# Reading an antibody interface on a DUF4160 protein

The binder covers a helical stretch of a bacterial DUF4160 domain-containing protein, together with a short strand and loop near its N-terminus. It is an antibody Fv with a heavy chain (HC) and a light chain (LC), each numbered sequentially.

Target: MPKYSFLKYGIEIRPNEHNHKGQMAHIHIYIHGEEVGSMFLNGELRDGKLKSKDMKIVRQYVLENADEFQALWNEYQNSAY

Starting design: VH: QVQLQQSGTELVMPGASVKMSCKASGYTSTRYAMHWVKQRPGQGLEWIGSIYTGSGSTSHNEKFKGKATLTVDESSSTAYMQLSSLTSEDSAVYFCSRSKTPGGPMYYWGQGTSVTVSS VL: DIVLTQSPAILSVSPGERVSFSCRASQNSDLPAHWYQQRTNESPRLIIKYAELLASGIPSRFSGSGSGTDFTLSINSVESEDIADYYCQQSFNDTLTFGGGTKLELK

Predicted starting complex, target first:
């Protein structure tokens, strides 16, 4: 199960949560090990709340890695059958 | 791998303008930022400005507004920088570099274009 | 307007020693610093991204840390190929800034 960490942040793509047809790919955000929300791979916050500084850092990281995250999302969607 | 190939050495007179190029080759994304960086002999790196594909918008170091003009030809994957009203202070190596996003790291660097302004 | 101050200007070390490079921002930019290495007569290359992540192909003896306004690059056992200038870089409101650089040399 891929989990990415840098600084105080954690990013997770959940394998068994993402079987909803038509749902846009997204990741879950952790700060100091506590889940604070989720974000679409285009950098828009899906749910939760982040301070402006945290939003900028996480958004930049997600956009930078969007292709890799999309590939993992697609791989997990195949397992949803 | 993306490779950035810059145009060759320029020897120019004070007051002239110079236009240099930076051509990307290899597999590339359609959205990226191209940055231009100055380095005088024995000196550090100084950011000049950036141009963003898609929008064509630019951002400049205030020191270089009016000095540097940035453009891109997306059909040839070539970015350009024109320096105007050259003085000896403009004698330097100029690098292009590329990031995937505006705030991201510069993954790719050209070999540099040397500009010498005769005094 | 962010100024990145790198210190010291010159680091002189023996092979195998641990060395650290300091980068301080004049204000918080909200984005972490990136680090570049430039050997003599070469183009810069990315070595550390997002303060602490190794770039592809960079040896594990390099590491980065820091947040806010203070960032550090370290080499845990210096090798002769590490002789270069090192620059930190940050982005702020679509502008970019490099630090003044630190030169690493061998005794």
């Amino acid at each position: 199960m891929p989990k990415y960490s840098f600084l105080k942040y954690g990013i997770e793509i959940r394998p068994n949560e993402h079987n909803h047809k038509g749902q846009m790919a997204h990741i879950h955000i952790y700060i100091h090990g506590e889940e604070v929300g989720s974000m679409f791979l285009n950098g828009e916050l899906r749910d939760g709340k982040l301070k402006s500084k945290d939003m900028k850092i996480v958004r930049q990281y997600v956009l930078e890695n969007a292709d890799e995250f999309q590939a993992l999302w697609n791989e997990y969607q195949n397992s949803a059958y | 791998q993306v490779q950035l190939q810059q145009s060759g050495t320029e020897l120019v007179m004070p007051g002239a303008s110079v236009k240099m190029s930076c051509k990307a080759s290899g597999y590339t994304s359609t959205r990226y930022a191209m940055h231009w960086v100055k380095q005088r002999p024995g000196q550090g790196l100084e950011w000049i400005g950036s141009i963003y594909t898609g929008s064509g918008s630019t951002s400049h170091n205030e020191k270089f507004k009016g000095k540097a003009t940035l453009t891109v030809d997306e059909s040839s994957s070539t970015a350009y920088m024109q320096l105007s009203s050259l003085t000896s202070e403009d004698s330097a190596v100029y690098f292009c570099s590329r990031s995937k996003t505006p705030g991201g790291p510069m993954y790719y660097w050209g070999q540099g274009t040397s500009v010498t302004v005769s005094s | 307007d962010i100024v990145l101050t790198q210190s010291p200007a010159i680091l002189s070390v023996s092979p195998g020693e641990r060395v650290s490079f300091s980068c301080r921002a004049s204000q918080n930019s909200d984005l972490p610093a990136h680090w570049y290495q430039q050997r003599t007569n070469e183009s810069p290359r990315l070595i550390i991204k997002y303060a602490e992540l190794l770039a592809s192909g960079i040896p594990s003896r390099f590491s980065g840390s820091g947040s806010g306004t203070d960032f550090t690059l370290s080499i845990n056992s210096v090798e002769s190929e590490d002789i270069a200038d090192y620059y930190c870089q940050q982005s702020f409101n679509d502008t970019l800034t490099f630090g003044g650089g630190t030169k690493l040399e061998l005794k």

Initially, LC loops meet target Phe6, Leu7 and the helical face from Lys53 to Glu64, while HC CDR-H3 reaches Gln60, Leu63 and Glu64. Below, residues labelled HC or LC are the binder's, and unlabelled ones are the target's. All structures and binding effects are model predictions, and experiments might show otherwise.

## 1. HC G103L/P105N and LC T95P

In CDR-H3, HC Gly103 grazes Gln60 and HC Pro105 rests against Glu64. LC Thr95, in CDR-L3, has no lasting contact. Relative to the start, this mutant is likely beneficial for binding, and all three mutations carry forward.

The new residues hardly engage the target. Elsewhere, LC Tyr50 and LC Leu53 gain contacts with Tyr61, while HC Tyr107 releases Glu64. The loops may have resettled, but this mutant alone cannot assign credit.

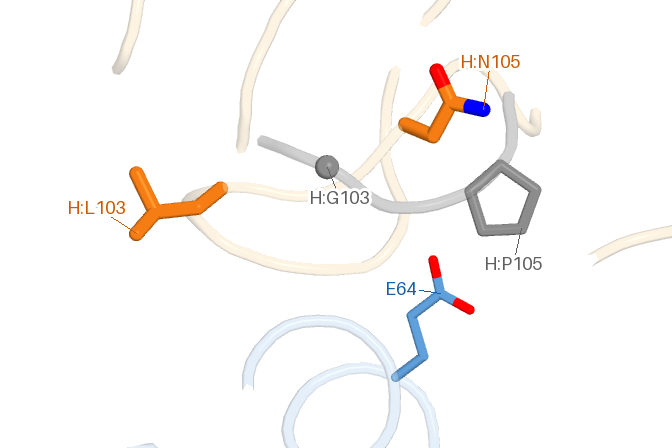
HC G103L/P105N near target Glu64, with old side chains gray, new ones orange and target residues blue. In every panel, a dashed line is a polar contact in that particular model; the text counts only contacts that most of the models share.

## 2. HC N105Y

HC Asn105 has no persistent target contact. Against the best design so far, predicted binding is weaker.

The tyrosine packs against Glu64 and hydrogen-bonds to it, but HC Thr101 loses Glu64 and the LC Ser91 backbone loses its bond to Gln60. A new contact may cost more than it brings by displacing others.

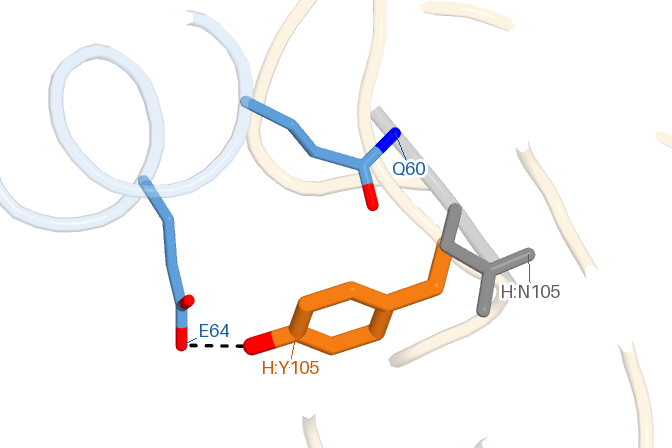
HC N105Y with target Gln60 and Glu64.

## 3. HC T101M and LC P32F/L53I

HC Thr101 lies against Leu63 and Glu64, LC Pro32 against Leu7 and Ile57, and LC Leu53 against Phe6 and Tyr61. The mutant is worth a look because it greatly impairs predicted binding.

No reliable complex emerges. Larger or differently branched side chains may fit these patches poorly, though their effects cannot be separated.

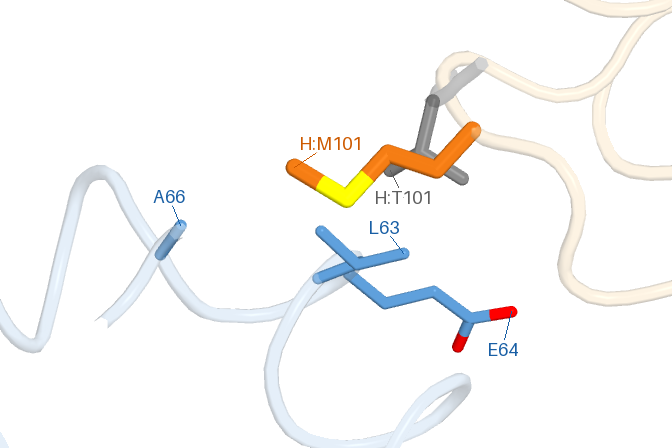
HC T101M with target Leu63, Glu64 and Ala66.

## 4. LC L31E

LC Leu31, in CDR-L1, packs against Lys53 and Ile57. Glutamate here is likely very detrimental to binding.

The binder's placement becomes uncertain. Although a lysine is nearby, a carboxylate probably cannot replace leucine's nonpolar contact with Ile57.

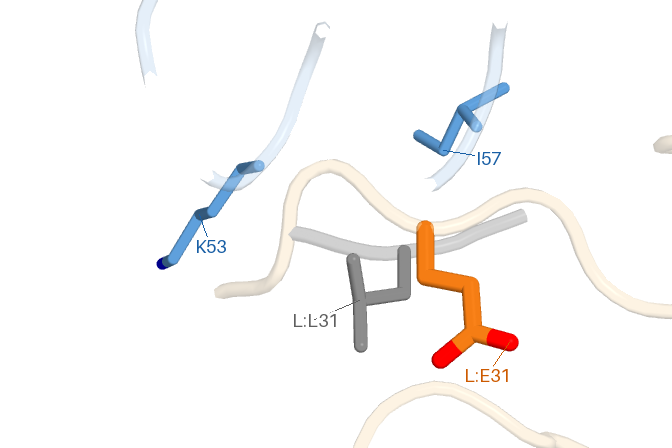
LC L31E with target Lys53 and Ile57.

## 5. LC D30T/E52D/F92S

LC Asp30 touches Lys53. LC Glu52 contacts Phe6 and Leu7 and hydrogen-bonds to the Leu7 backbone, while LC Phe92 covers Lys56, Ile57 and Gln60. Compared with the best design so far, predicted binding is much weaker.

The mutant has no dependable pose. Removing a charge, shortening a hydrogen-bonding side chain and deleting an aromatic ring could each contribute.

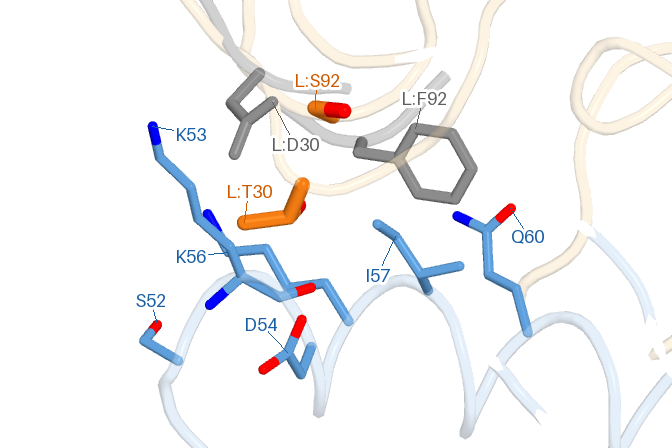
LC D30T/F92S with target Lys53, Lys56, Ile57 and Gln60.

## 6. HC T101N/G104T/N105P

HC Thr101 contacts Leu63 and Glu64, whereas HC Gly104 and HC Asn105 make no steady contact. This combination deserves attention because it sharply reduces expected binding.

Its docking is unresolved. Threonine's packing may be missed, or replacing glycine and restoring proline may restrict CDR-H3 too much.

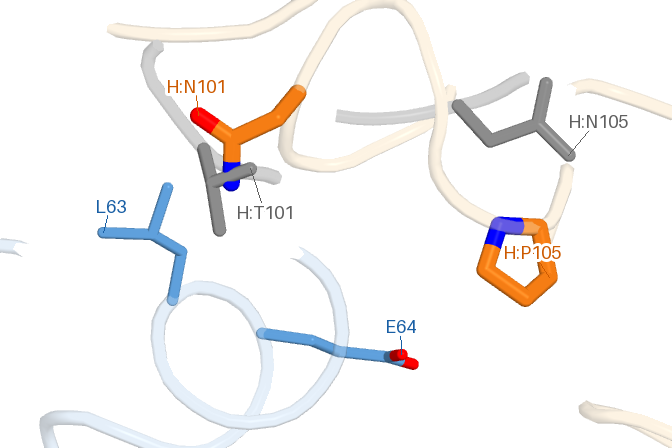
HC T101N/N105P with target Leu63 and Glu64.

## 7. LC K49Y

LC Lys49, a framework residue, only brushes Glu64. The mutation is likely to harm binding severely.

No trustworthy pose remains, which so light a contact hardly explains. Perhaps the positive charge complements Glu64, or the ring crowds neighbouring CDR-L2.

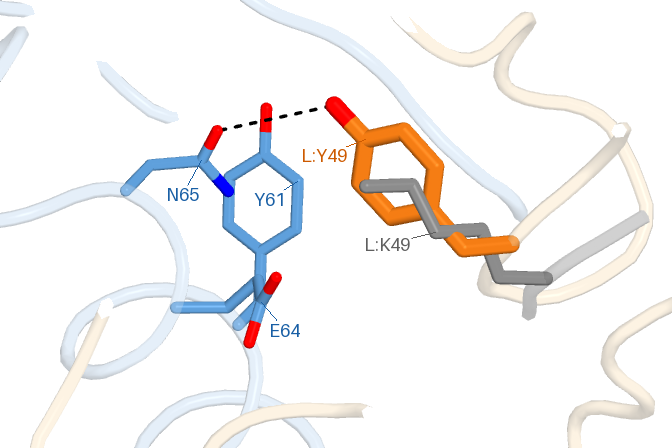
LC K49Y with target Tyr61, Glu64 and Asn65.

## 8. LC P32T

LC Pro32 sits against Leu7 and Ile57. Beside the best design so far, the mutant is computed to bind far more weakly.

It cannot be placed with confidence. Proline plausibly supplies both a compact nonpolar surface and a fixed loop shape, a pairing that neither threonine nor the earlier phenylalanine offers.

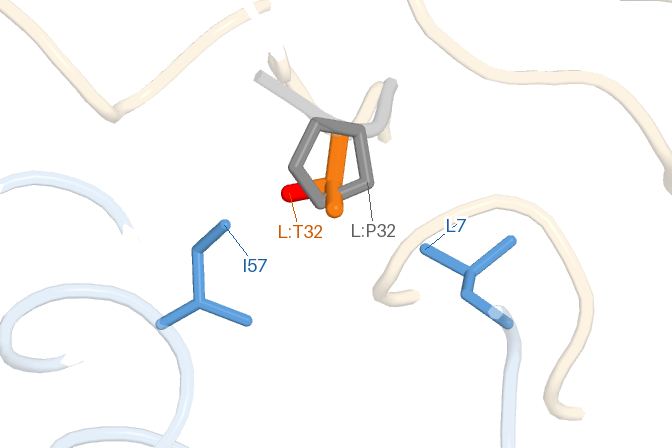
LC P32T with target Leu7 and Ile57.

## 9. LC A55E

LC Ala55, in CDR-L2, stays clear of the target. This mutation merits a look because it improves predicted binding, and it is kept.

The glutamate also makes no stable contact, so the contacts leave the gain unexplained.

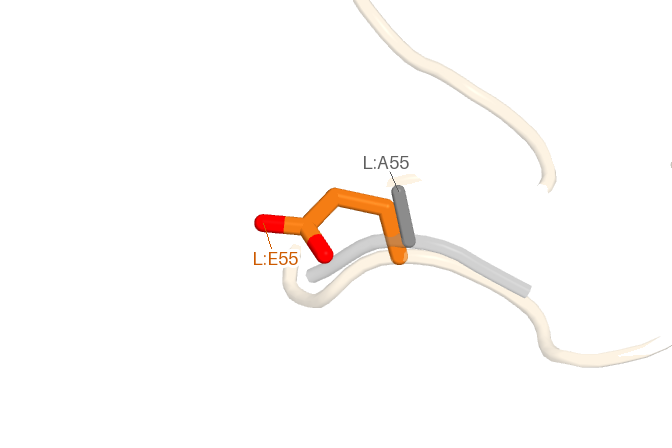
LC A55E, with no target residue close enough to draw.

## 10. LC E52W

LC Glu52 packs against Phe6 and Leu7 and bonds to the Leu7 backbone. Tryptophan is likely highly detrimental to binding.

It still touches both residues, but the backbone hydrogen bond disappears, as does one between LC Asn93 and Lys56. This position seems to need an acceptor with enough reach, which would also fit the result for the mutant containing the shorter aspartate.

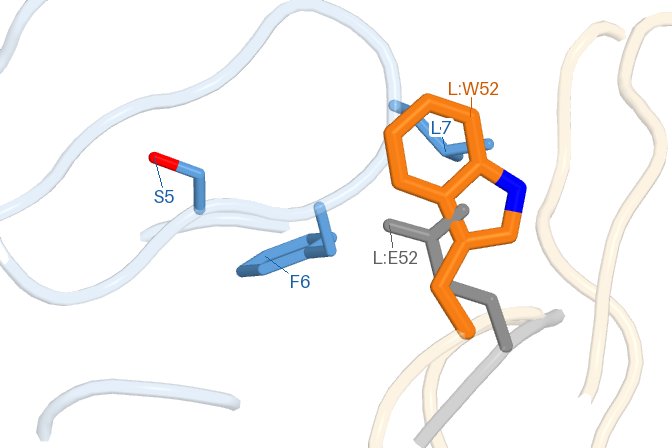
LC E52W with target Ser5, Phe6 and Leu7.

## 11. HC Y52S

HC Tyr52, in CDR-H2, has no sustained target contact. Against the best design so far, modelled binding is stronger, and the mutation carries forward.

The serine makes no contact either. However, HC Tyr107 and the HC Asn105 backbone now hydrogen-bond to Glu64, while LC Tyr50 stops packing against it. Removing the ring may let CDR-H3 settle more favorably.

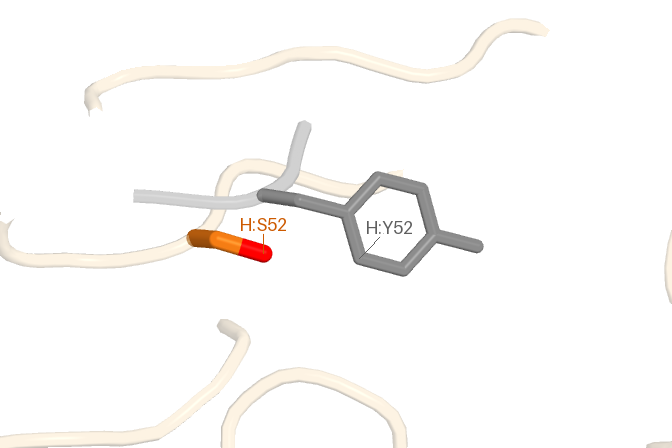
HC Y52S, with no target residue within drawing range.

## 12. LC P95T

LC Pro95 makes no lasting contact, and this mutation restores the original threonine. It is instructive because it greatly weakens predicted binding.

The threonine does not engage the target, yet LC Ser91 loses its hydrogen bonds to Gln60 and LC Phe92 leaves Ile57. New CDR-H3 bonds to Gln60 and Glu64 apparently do not compensate. Proline probably holds CDR-L3 in shape.

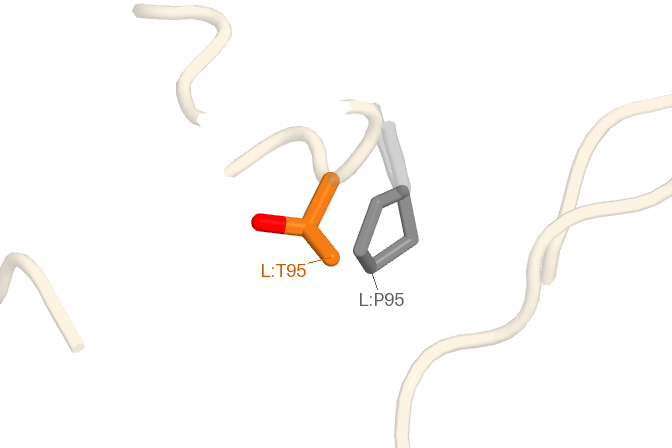
LC P95T, with no target residue near enough to show.

## 13. HC T101E

HC Thr101 packs against Leu63 and Glu64. Glutamate is likely to be very unfavorable for binding.

The complex becomes poorly defined, possibly through repulsion from Glu64. Since the methionine and asparagine mutants also fare badly, albeit alongside other mutations, threonine's compact shape may matter too.

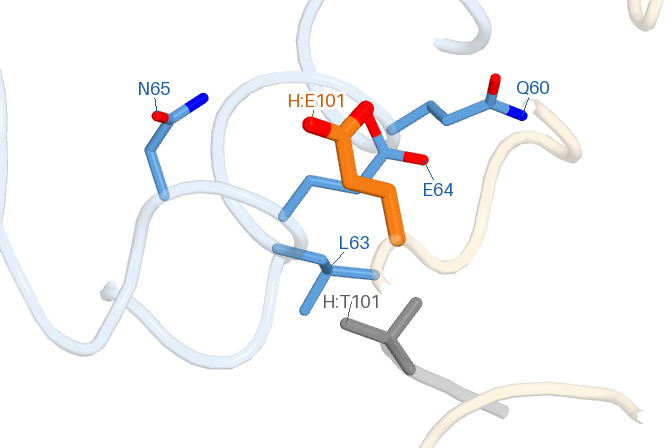
HC T101E with target Gln60, Leu63, Glu64 and Asn65.

## 14. HC Y32S

HC Tyr32, in CDR-H1, has no regular target contact. Predicted binding is about equivalent to that of the best design so far, so the mutation is not kept.

The serine also stays away. Hydrogen bonds to Gln60 and Glu64 appear elsewhere, while LC Asp30 loses its salt bridge to Lys8 and LC Ala51 leaves Leu7. These shifts may cancel.

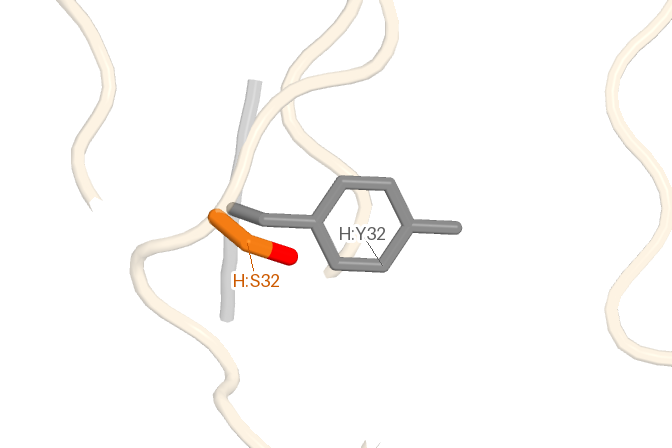
HC Y32S, with no target residue close enough to draw.

## 15. HC L103I/G104K and LC S91D

HC Leu103 skims Gln60 and HC Gly104 skims Glu64. LC Ser91 hydrogen-bonds to Gln60 through both backbone and side chain. The mutant is worth examining because it severely impairs expected binding.

No convincing pose is found. Aspartate may disrupt the Gln60 bonds, or losing glycine may strain CDR-H3, but neither is isolated.

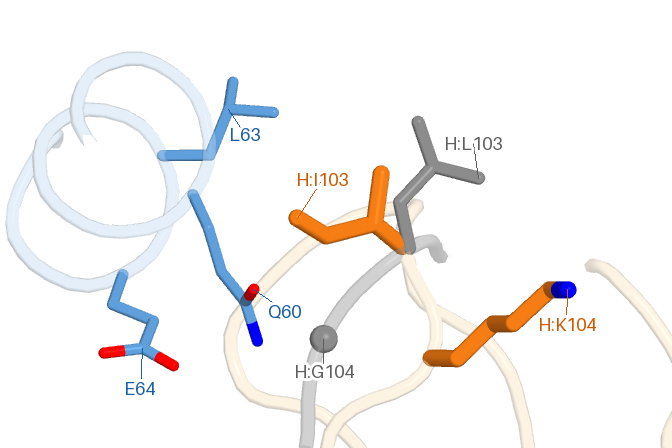
HC L103I/G104K with target Gln60, Leu63 and Glu64.

## What the target favors

The overall best is mutant 11, carrying HC Y52S/G103L/P105N and LC A55E/T95P. It has a confidently modelled interface and is predicted to bind far better than the start.

Final design: VH: QVQLQQSGTELVMPGASVKMSCKASGYTSTRYAMHWVKQRPGQGLEWIGSISTGSGSTSHNEKFKGKATLTVDESSSTAYMQLSSLTSEDSAVYFCSRSKTPLGNMYYWGQGTSVTVSS VL: DIVLTQSPAILSVSPGERVSFSCRASQNSDLPAHWYQQRTNESPRLIIKYAELLESGIPSRFSGSGSGTDFTLSINSVESEDIADYYCQQSFNDPLTFGGGTKLELK

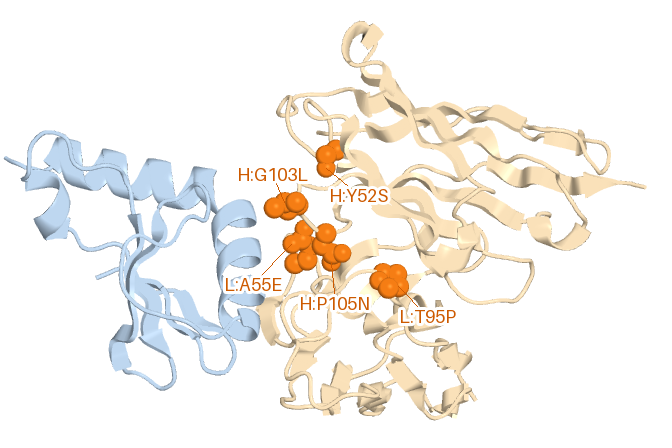
The final complex, with the target pale blue, the binder pale orange and side chains that differ from the start as orange spheres.

The predictions favor nonpolar packing on Leu7 and Ile57, supplied by LC Leu31, LC Pro32 and LC Phe92, with LC Tyr50 and LC Leu53 covering Phe6. Polar partners surround this patch: LC Glu52 for the Leu7 backbone, LC Ser91 for Gln60, and LC Tyr50, HC Tyr107 and the HC Asn105 backbone for Glu64. Compact HC Thr101 suits Leu63 and Glu64.

Behind these contacts, the predictions favor LC Pro95, LC Lys49, LC Glu55 and a small serine at HC 52. They disfavor acids at LC 31 and HC 101, threonine at LC 32 and LC 95, and large rings at LC 49, LC 52 and HC 105.